The target is a lipocalin from Rhipicephalinae ticks.

Target sequence: MQTFPSMKFSLIVVYAVLFAWTTNALRGPSKLQRETPDTFKVFDGFEHAIAITDIDNDSILDCLSAYRTAYDPEAHTATYVWSLASPDGNKSRQHASLHFKAGDTPDTVKFTVGSDDTVEVARFRFTDYKTCAVVELPHFGDQCTLWVNDGVQDHIPEKCLDQFADICGNGVSHYDAEMCMDVE

Starting binder sequence: MSDKGYMVFQALFLLSALGLDDFAEELAEVMSSSDDDDDDEDDKEDLVILIYYLRRLKKNRKNSENYEDQRESLVAYARRALARMRARRQ

Structure prediction before any mutation:
Amino acid sequence: MQTFPSMKFSLIVVYAVLFAWTTNALRGPSKLQRETPDTFKVFDGFEHAIAITDIDNDSILDCLSAYRTAYDPEAHTATYVWSLASPDGNKSRQHASLHFKAGDTPDTVKFTVGSDDTVEVARFRFTDYKTCAVVELPHFGDQCTLWVNDGVQDHIPEKCLDQFADICGNGVSHYDAEMCMDVE
Amino acid sequence: MSDKGYMVFQALFLLSALGLDDFAEELAEVMSSSDDDDDDEDDKEDLVILIYYLRRLKKNRKNSENYEDQRESLVAYARRALARMRARRQ
């Protein structure tokens, strides 16, 4: 029953159709593949990160950035200072310290905020260890944020945006950062 | 207005907008009991996180599937933050 395709173009078309069938069957609908992140390997590469809360192109409203101010990879501890711009242009940036230690799995971290003794948990869902990470905060009802390394906000890799949409949902304004014209 | 004063105003506005008037009244009472200006960095740190959480809750309308969990977590944080502010004053 199988006839050998005698034309180069006919063989390419058959191969492409078979490849499409196998990839659809193996991948399932709409889920992207990703490895389980290692949080402290992420911290190695992210000294200054910027939160991307709206990806509609007209509204990368970056009111939140984070600086790593202490880091001990042997002890599995890190401190990031969150910096938030005031929406009022006559106020300085506001800061809060987050103190991290290893969570129960490599993709989780425990942290405290400032003077608050309550331990929170964050989960890293995706990273390439260089340009971006997708982070969930199960406290506050699964807040889901794309973080990019400093400089990446000017040209965010497509993989970062695709993974963020897959993990956090492609809803209209999943997060809506306040307009923050004085972030410069 | 001082940086802390502005942050208190922002927090009061957001608390009231979210129907958390009892917390707004408590914050106003705690902050009015001091003649200090904006030298308390611990108050400012508590306030900036509270404001951040309040803004996120305001963005997540009550029809979102995780709104009630977010609101509960925010209320718990606000109680701890107000307790810390109160403790620092006496």
């Amino acid at each position: 029953m199988q006839t050998f395709p005698s034309m180069k173009f006919s063989l390419i078309v058959v191969y492409a159709v078979l490849f499409a069938w196998t990839t659809n069957a193996l991948r399932g609908p709409s889920k992207l593949q990703r490895e389980t992140p290692d949080t402290f390997k992420v911290f190695d590469g992210f000294e200054h990160a910027i939160a991307i809360t709206d990806i509609d192109n007209d509204s990368i409203l970056d009111c939140l950035s984070a600086y790593r101010t202490a880091y001990d990879p042997e002890a599995h501890t890190a401190t990031y200072v969150w910096s938030l711009a005031s929406p009022d242009g006559n106020k300085s940036r506001q800061h809060a310290s987050l103190h991290f230690k290893a969570g129960d799995t490599p993709d989780t971290v425990k942290f405290t905020v400032g003077s608050d003794d309550t331990v929170e948990v964050a989960r890293f869902r995706f990273t390439d260890y260089k340009t971006c990470a997708v982070v969930e905060l199960p406290h506050f009802g699964d807040q889901c944020t794309l973080w990019v390394n400093d400089g990446v906000q000017d040209h965010i890799p497509e993989k970062c945006l695709d993974q963020f949409a897959d993990i956090c949902g492609n809803g209209v304004s999943h997060y809506d950062a306040e307009m923050c014209m004085d972030v410069e | 207005m001082s940086d802390k004063g502005y942050m208190v105003f922002q927090a009061l506005f957001l608390l009231s907008a979210l129907g958390l008037d009892d917390f707004a009244e408590e914050l106003a009472e705690v902050m009015s009991s001091s003649d200090d200006d904006d030298d308390d960095e611990d108050d400012k740190e508590d306030l900036v996180i509270l404001i951040y959480y309040l803004r996120r809750l305001k963005k997540n309308r009550k029809n979102s599937e995780n709104y009630e969990d977010q609101r509960e977590s925010l209320v718990a944080y606000a109680r701890r933050a107000l307790a810390r502010m109160r403790a620092r004053r006496q």

All structures and effects described here are computed predictions, not measurements, and may not reflect real binding.

## Design 1: S2Q/R55Y/R84Y

In the starting binder, the first baseline, loop residue S2 has no steady contact, R55 (helix 3) rests against target P87, and R84 (helix 4) forms a salt bridge with target D116. Predicted binding strength seems far lower than for the baseline. No reliable pose emerges. Tyrosine cannot preserve the salt bridge, which may contribute.

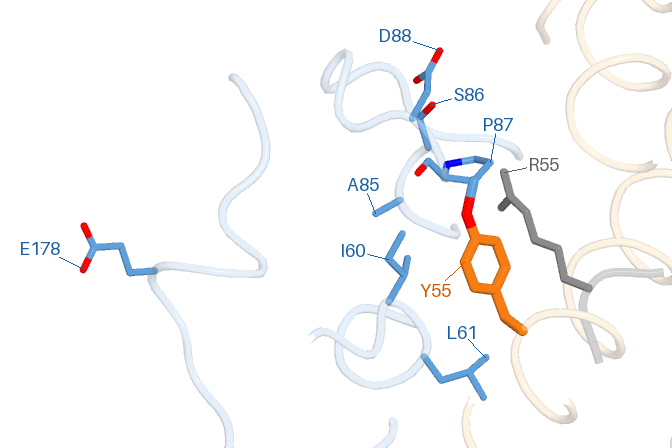
R55Y near target S86, P87 and D88, with the old side chain gray, the new one orange and target residues blue. Only one of the repeated predictions is pictured each time, with dashes for its possible hydrogen bonds; a bond that most other predictions lack is treated as absent in the text.

## Design 2: E45Y/S73P/R84L

Binder E45 (helix 3) hydrogen-bonds to the backbone of target S97, S73 (helix 4) touches target H139 and F140, and R84 pairs with target D116. Predicted affinity stands far below the baseline's. The binder finds no dependable placement. Proline may disrupt helix 4, and leucine cannot pair with an aspartate.

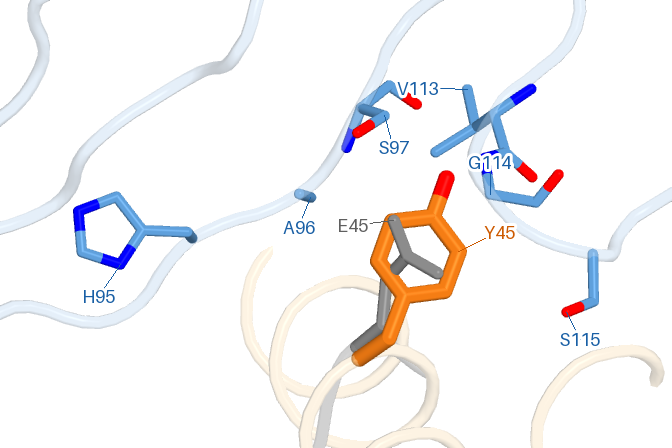
E45Y, laid onto the earlier pose, near target A96, S97 and G114.

## Design 3: D3T/K59L/R84A

Binder D3 (helix 1) hydrogen-bonds to target S92, K59 (helix 3) has no steady partner, and R84 bridges to target D116. The swaps greatly weaken predicted binding. The pose is again uncertain. Losing R84 is common to these first designs, making it a plausible but unisolated cause.

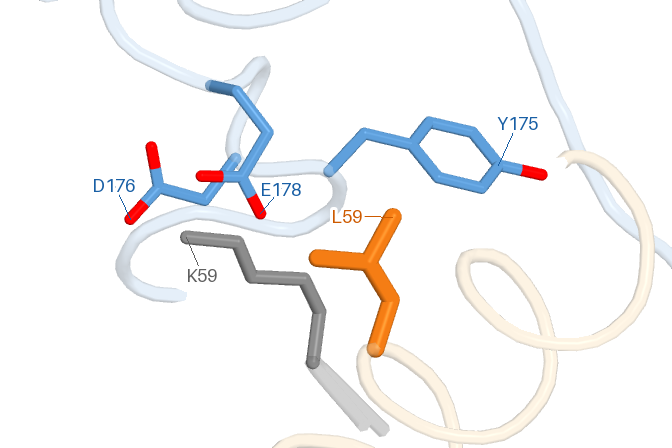
K59L, laid onto the earlier pose, near target Y175, D176 and E178.

## Design 4: Y6D/E45Y/D69E

Binder Y6 (helix 1) lies against target D88 and K91, E45 bonds to target S97, and D69 (helix 4) has no steady contact. The computed effect on binding is strongly unfavorable. Y45 touches target H95 and A96 without the hydrogen bond. D6 approaches target D88 and E69 approaches target D142, suggesting repulsion between like charges.

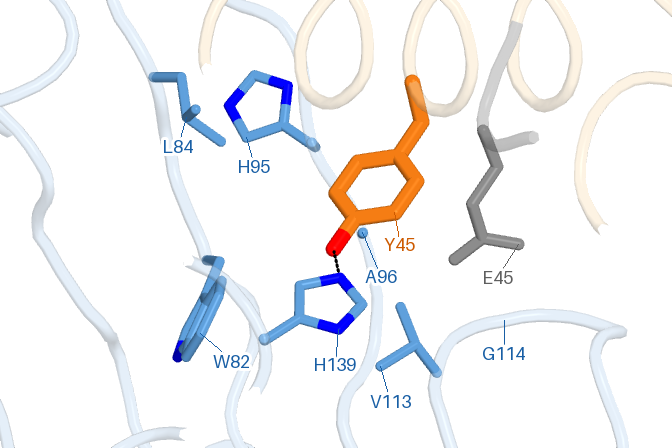
E45Y near target H95, A96 and G114.

## Design 5: Y53E/Q70R

Binder Y53 (helix 3) and Q70 (helix 4) both touch target F140, with Q70 also reaching G141. With these swaps, recognition of the target is expected to deteriorate. E53 still meets F140 and hydrogen-bonds to target H139, while R70 keeps only G141. A charged group probably suits the nonpolar F140 ring poorly.

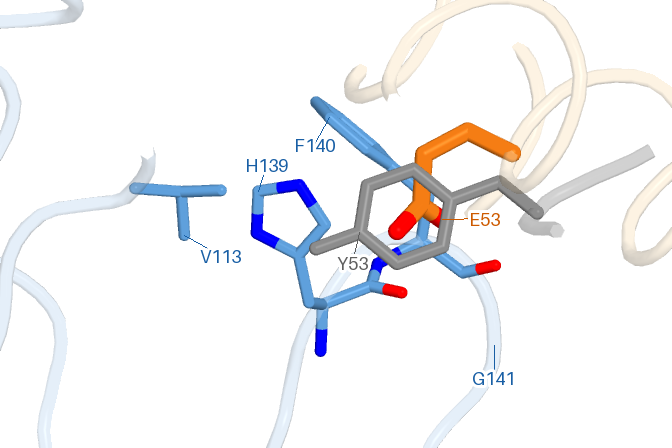
Y53E near target H139 and F140.

## Design 6: M1E/Y6T/R56Q

The backbone of binder M1, in the opening loop, bonds to target K91, Y6 touches target D88 and K91, and R56 (helix 3) lies along target Q143. Modelled binding strength seems far lower than for the baseline. The pose shifts, E1 and T6 make no steady contact, and Q56 only grazes Q143. The shorter side chains at 6 and 56 may lack reach.

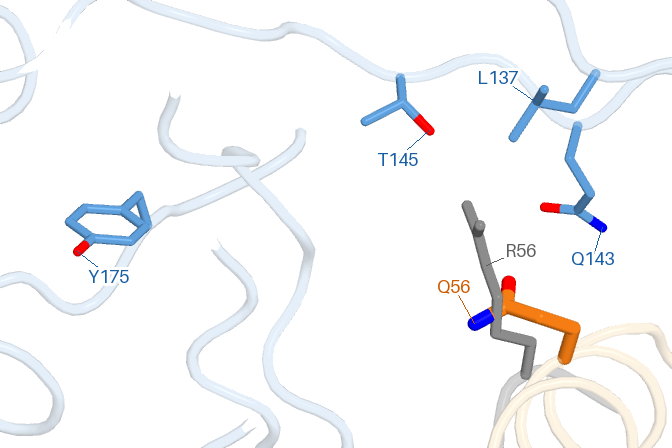
R56Q near target Q143 and T145.

## Design 7: K59R/Y77F

Binder K59 lacks a steady partner, and Y77 (helix 4) brushes target D116. Predicted affinity stands about level with the baseline's. R59 meets target D58 and F77 settles against D116, but neither adds a salt bridge or hydrogen bond, which may explain the small difference. The starting binder remains the baseline.

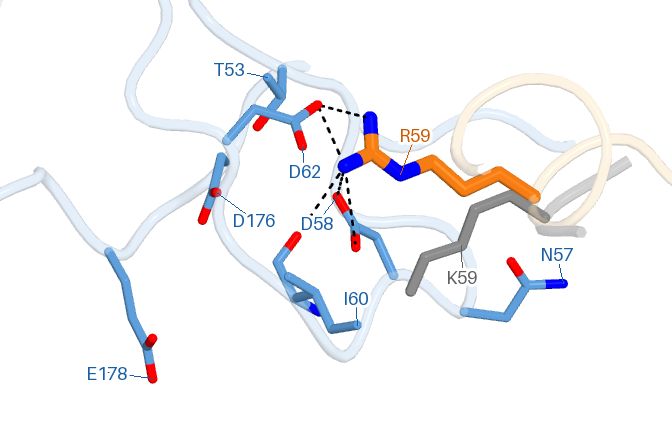
K59R near target D58, I60 and D62.

## Design 8: Q10S/I49M/K59R

Binder Q10 (helix 1) grazes target P87, I49 (helix 3) contacts target A96 and V113, and K59 has no steady partner. The swaps improve predicted binding and become the new baseline.

S10 sits against P87, and M49 extends to target W82 while keeping A96 and V113. R59 forms a salt bridge with target D56, as binder R56 now does with target D62. Flexible methionine plausibly fills the hydrophobic patch better, while the arginines complement an acidic loop. K59R brought no net gain in design 7, so its value may depend on its companions.

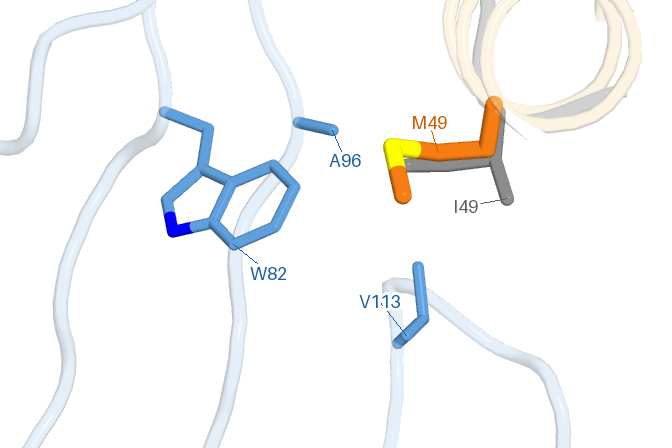
I49M near target W82, A96 and V113.

## Design 9: D3P/Y52E/R80Y

Binder D3 lies near the like charge of target D88. Y52 (helix 3) contacts target L64, W82 and L84 and hydrogen-bonds to Q143, while R80 (helix 4) bonds to target D116 and T118. The predicted effect is strongly unfavorable for binding. No trustworthy pose results. Likely costs are placing a charge in a hydrophobic patch and removing the R80 salt bridge.

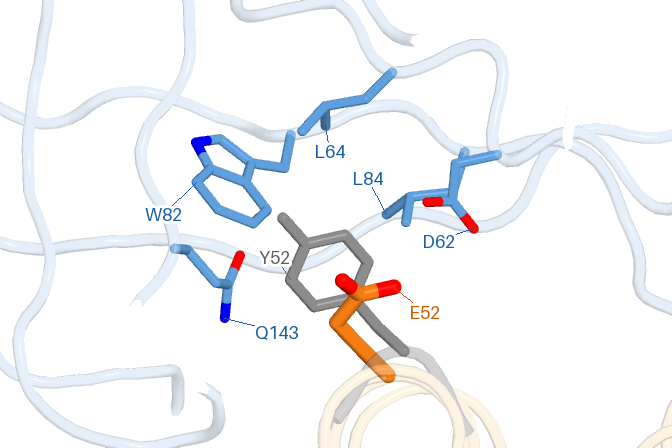
Y52E, laid onto the earlier pose, near target L64, W82, L84 and Q143.

## Design 10: D46K/R59Q

Binder D46 (helix 3) skims target S115, and R59 pairs with target D56. Should these swaps be made, predicted recognition deteriorates sharply. The pose shifts, and K46 gains a salt bridge with target D116, but Q59 only brushes the acidic loop. The new charge pair apparently cannot offset the lost one and the displacement.

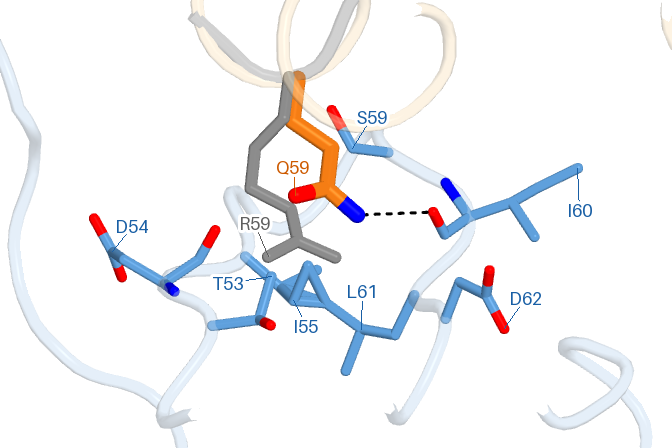
R59Q near target D54, I55 and D62, with the old binder laid onto the new pose.

## Design 11: D3H/E45Q

Binder D3 sits near target D88, and E45 touches target A96 and bonds to the S97 backbone. Computed binding strength seems lower than for the baseline. H3 hydrogen-bonds to D88 and Q45 keeps the glutamate's contacts, although binder R55 leaves target I60. These contacts do not clearly explain the decline.

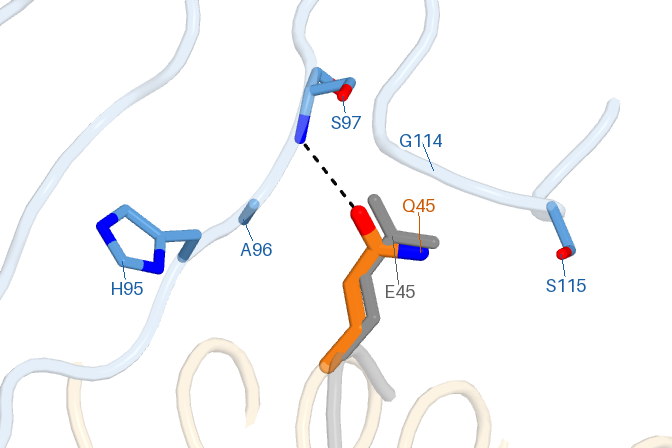
E45Q near target A96 and S97.

## Design 12: Y6R/E45Q

Binder Y6 rests against target D88, and E45 meets target A96 and S97. Predicted affinity stands below the baseline's. R6 forms a salt bridge with D88 and Q45 again retains its contacts, while binder S10 and Y77 lose target P87 and F140, respectively. Both E45Q designs decline, hinting that the glutamate's charge matters.

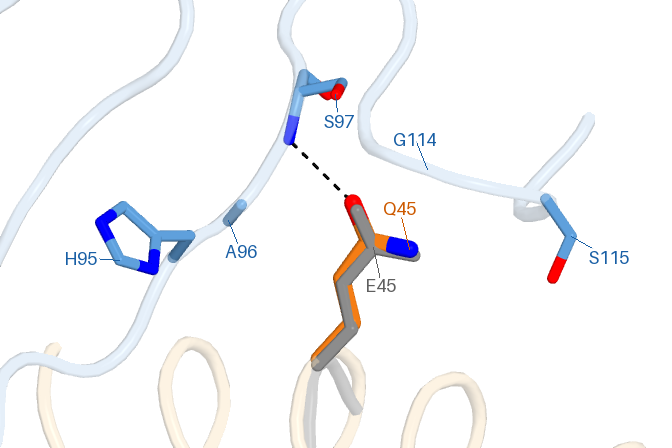
E45Q near target H95, A96 and S97.

## Design 13: M7L/Y53M

Binder M7 (helix 1) touches target P87 and Q94, and Y53 lies against target F140. The pair improves modelled binding and joins the baseline.

The pose shifts, with L7 exchanging P87 for target L61 and M53 staying on F140. Binder D3 leaves target D88 to hydrogen-bond with Q94, and Y6 bonds to the target S59 backbone. The gain may come from reseating helix 1 with less charge repulsion while keeping nonpolar cover on F140, though neither swap is isolated.

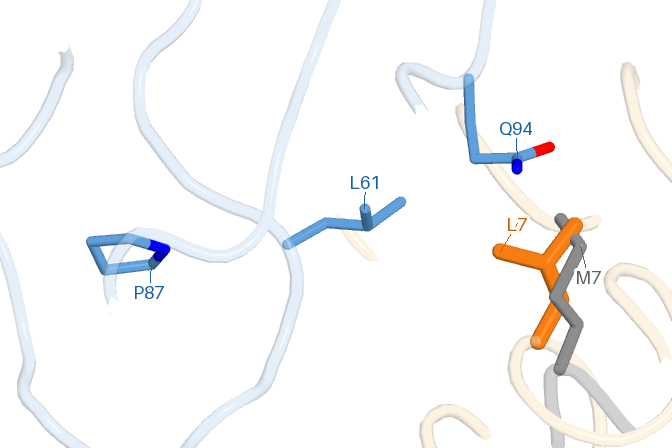
M7L near target L61, P87 and Q94.

## Design 14: S2V/I51Y/S73A

Binder S2 has no steady contact, I51 (helix 3) touches target L61, and S73 hydrogen-bonds to the target G141 backbone. The expected effect on binding is unfavorable. In a shifted pose, V2 meets target Q94, Y51 meets P87, and A73, lacking a hydroxyl, touches H139. Binder D3 and Y6 lose their bonds to target Q94 and S59, possibly undoing the previous gain.

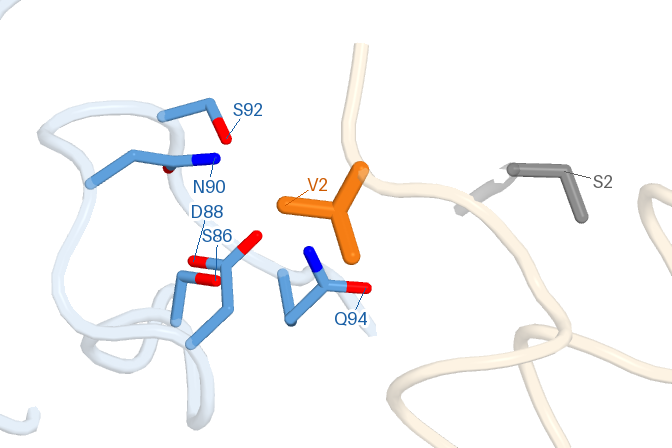
S2V near target S92 and Q94, with the old binder laid onto the new pose.

## Design 15: S2V/V48A

Binder S2 lacks a steady partner, while V48 (helix 3) contacts target L61, Q94 and H95. With these swaps, recognition is predicted to deteriorate. V2 finds no lasting contact, A48 keeps only Q94, and the pose shifts, again breaking helix 1's bonds to target Q94 and S59. Alanine may be too small to support this arrangement.

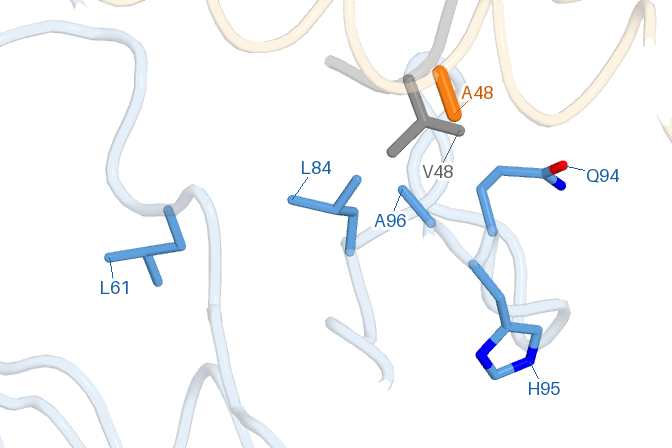
V48A near target L61, Q94 and H95.

## Design 16: Y52K/R84E

Binder Y52 covers target L64, W82 and L84, and R84 pairs with target D116. Predicted binding strength seems far lower than for the baseline. The binder adopts a different pose in which neither new residue makes steady contact. Lysine probably suits the hydrophobic patch poorly, and glutamate would repel D116.

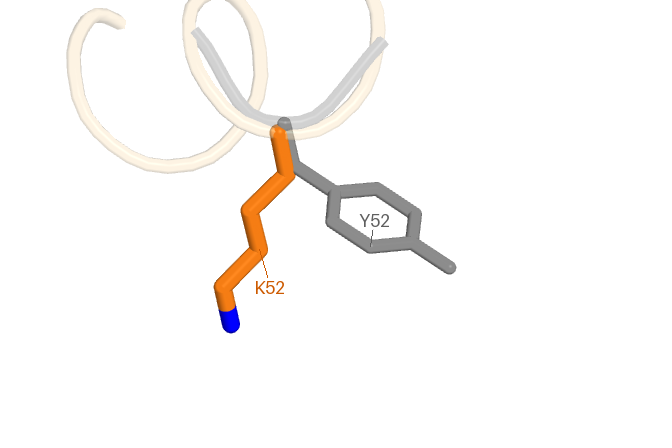
Y52K, with the old binder laid onto the new pose and no target residue close enough to draw.

## Design 17: K44R/I51Y

Binder K44 (helix 3) grazes target Q94, and I51 touches target L61. Modelled affinity stands below the baseline's. R44 hydrogen-bonds to target Q94 and H95, but Y51 again trades L61 for P87. Binder Y6 loses its bonds to the target S59 and L61 backbone, and D3 returns toward target D88. The bulky tyrosine may unseat helix 1.

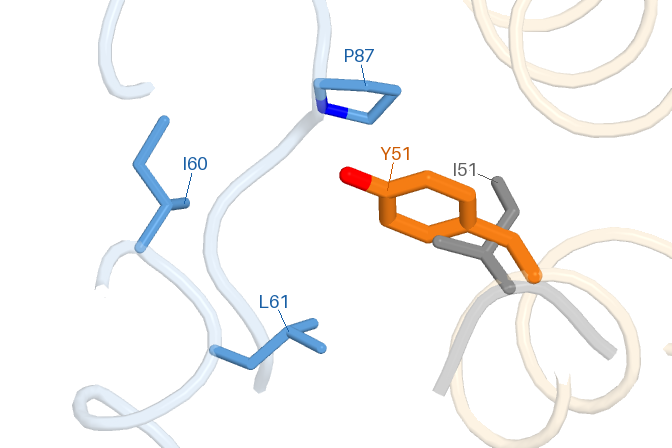
I51Y near target I60, L61 and P87.

## Design 18: K44A/R84A/R88Q

Binder K44 and R88 (helix 4) lightly touch target Q94 and S115, respectively, while R84 bridges to target D116. The swaps greatly weaken predicted binding. A44 grazes target H95, and neither A84 nor Q88 holds a contact. The lost salt bridge is the likeliest cause, since the other replaced residues contributed little contact.

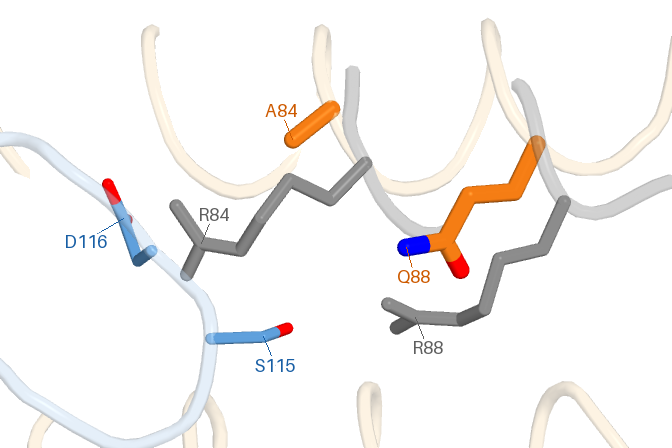
R84A and R88Q near target S115 and D116.

## What the predictions favor

The best binder overall is design 13, which carries M7L/Q10S/I49M/Y53M/K59R. It has a confidently modelled interface and is predicted to bind better than the start.

Final binder sequence: MSDKGYLVFSALFLLSALGLDDFAEELAEVMSSSDDDDDDEDDKEDLVMLIYMLRRLKRNRKNSENYEDQRESLVAYARRALARMRARRQ

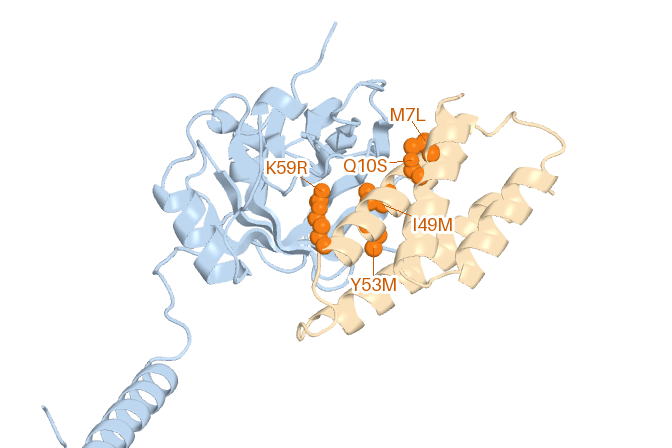
The final complex, with the target pale blue, the binder pale orange and the changed side chains as orange spheres.

The predictions favor a nonpolar center on binder helix 3, with Y52 against target L64, W82 and L84, M49 against W82, V113 and F140, and M53 on F140. Binder L7, V48 and I51 supply aliphatic side chains around target L61.

Around this center, the target's acidic loops favor arginine. Binder R55 and R59 pair with target D56 and D62, while R80 and R84 pair with D116. Binder D3, Y6, E45, R56 and S73 add hydrogen bonds, mostly to the target backbone.

Because swaps always came in groups, individual roles remain inferences. The predictions argue against replacing R84 or E45, placing charges at binder 52 or 53, enlarging I51, shrinking V48, or bringing acidic side chains near target D88 and D142. They give little support to a new salt bridge or hydrogen bond gained at the expense of existing contacts.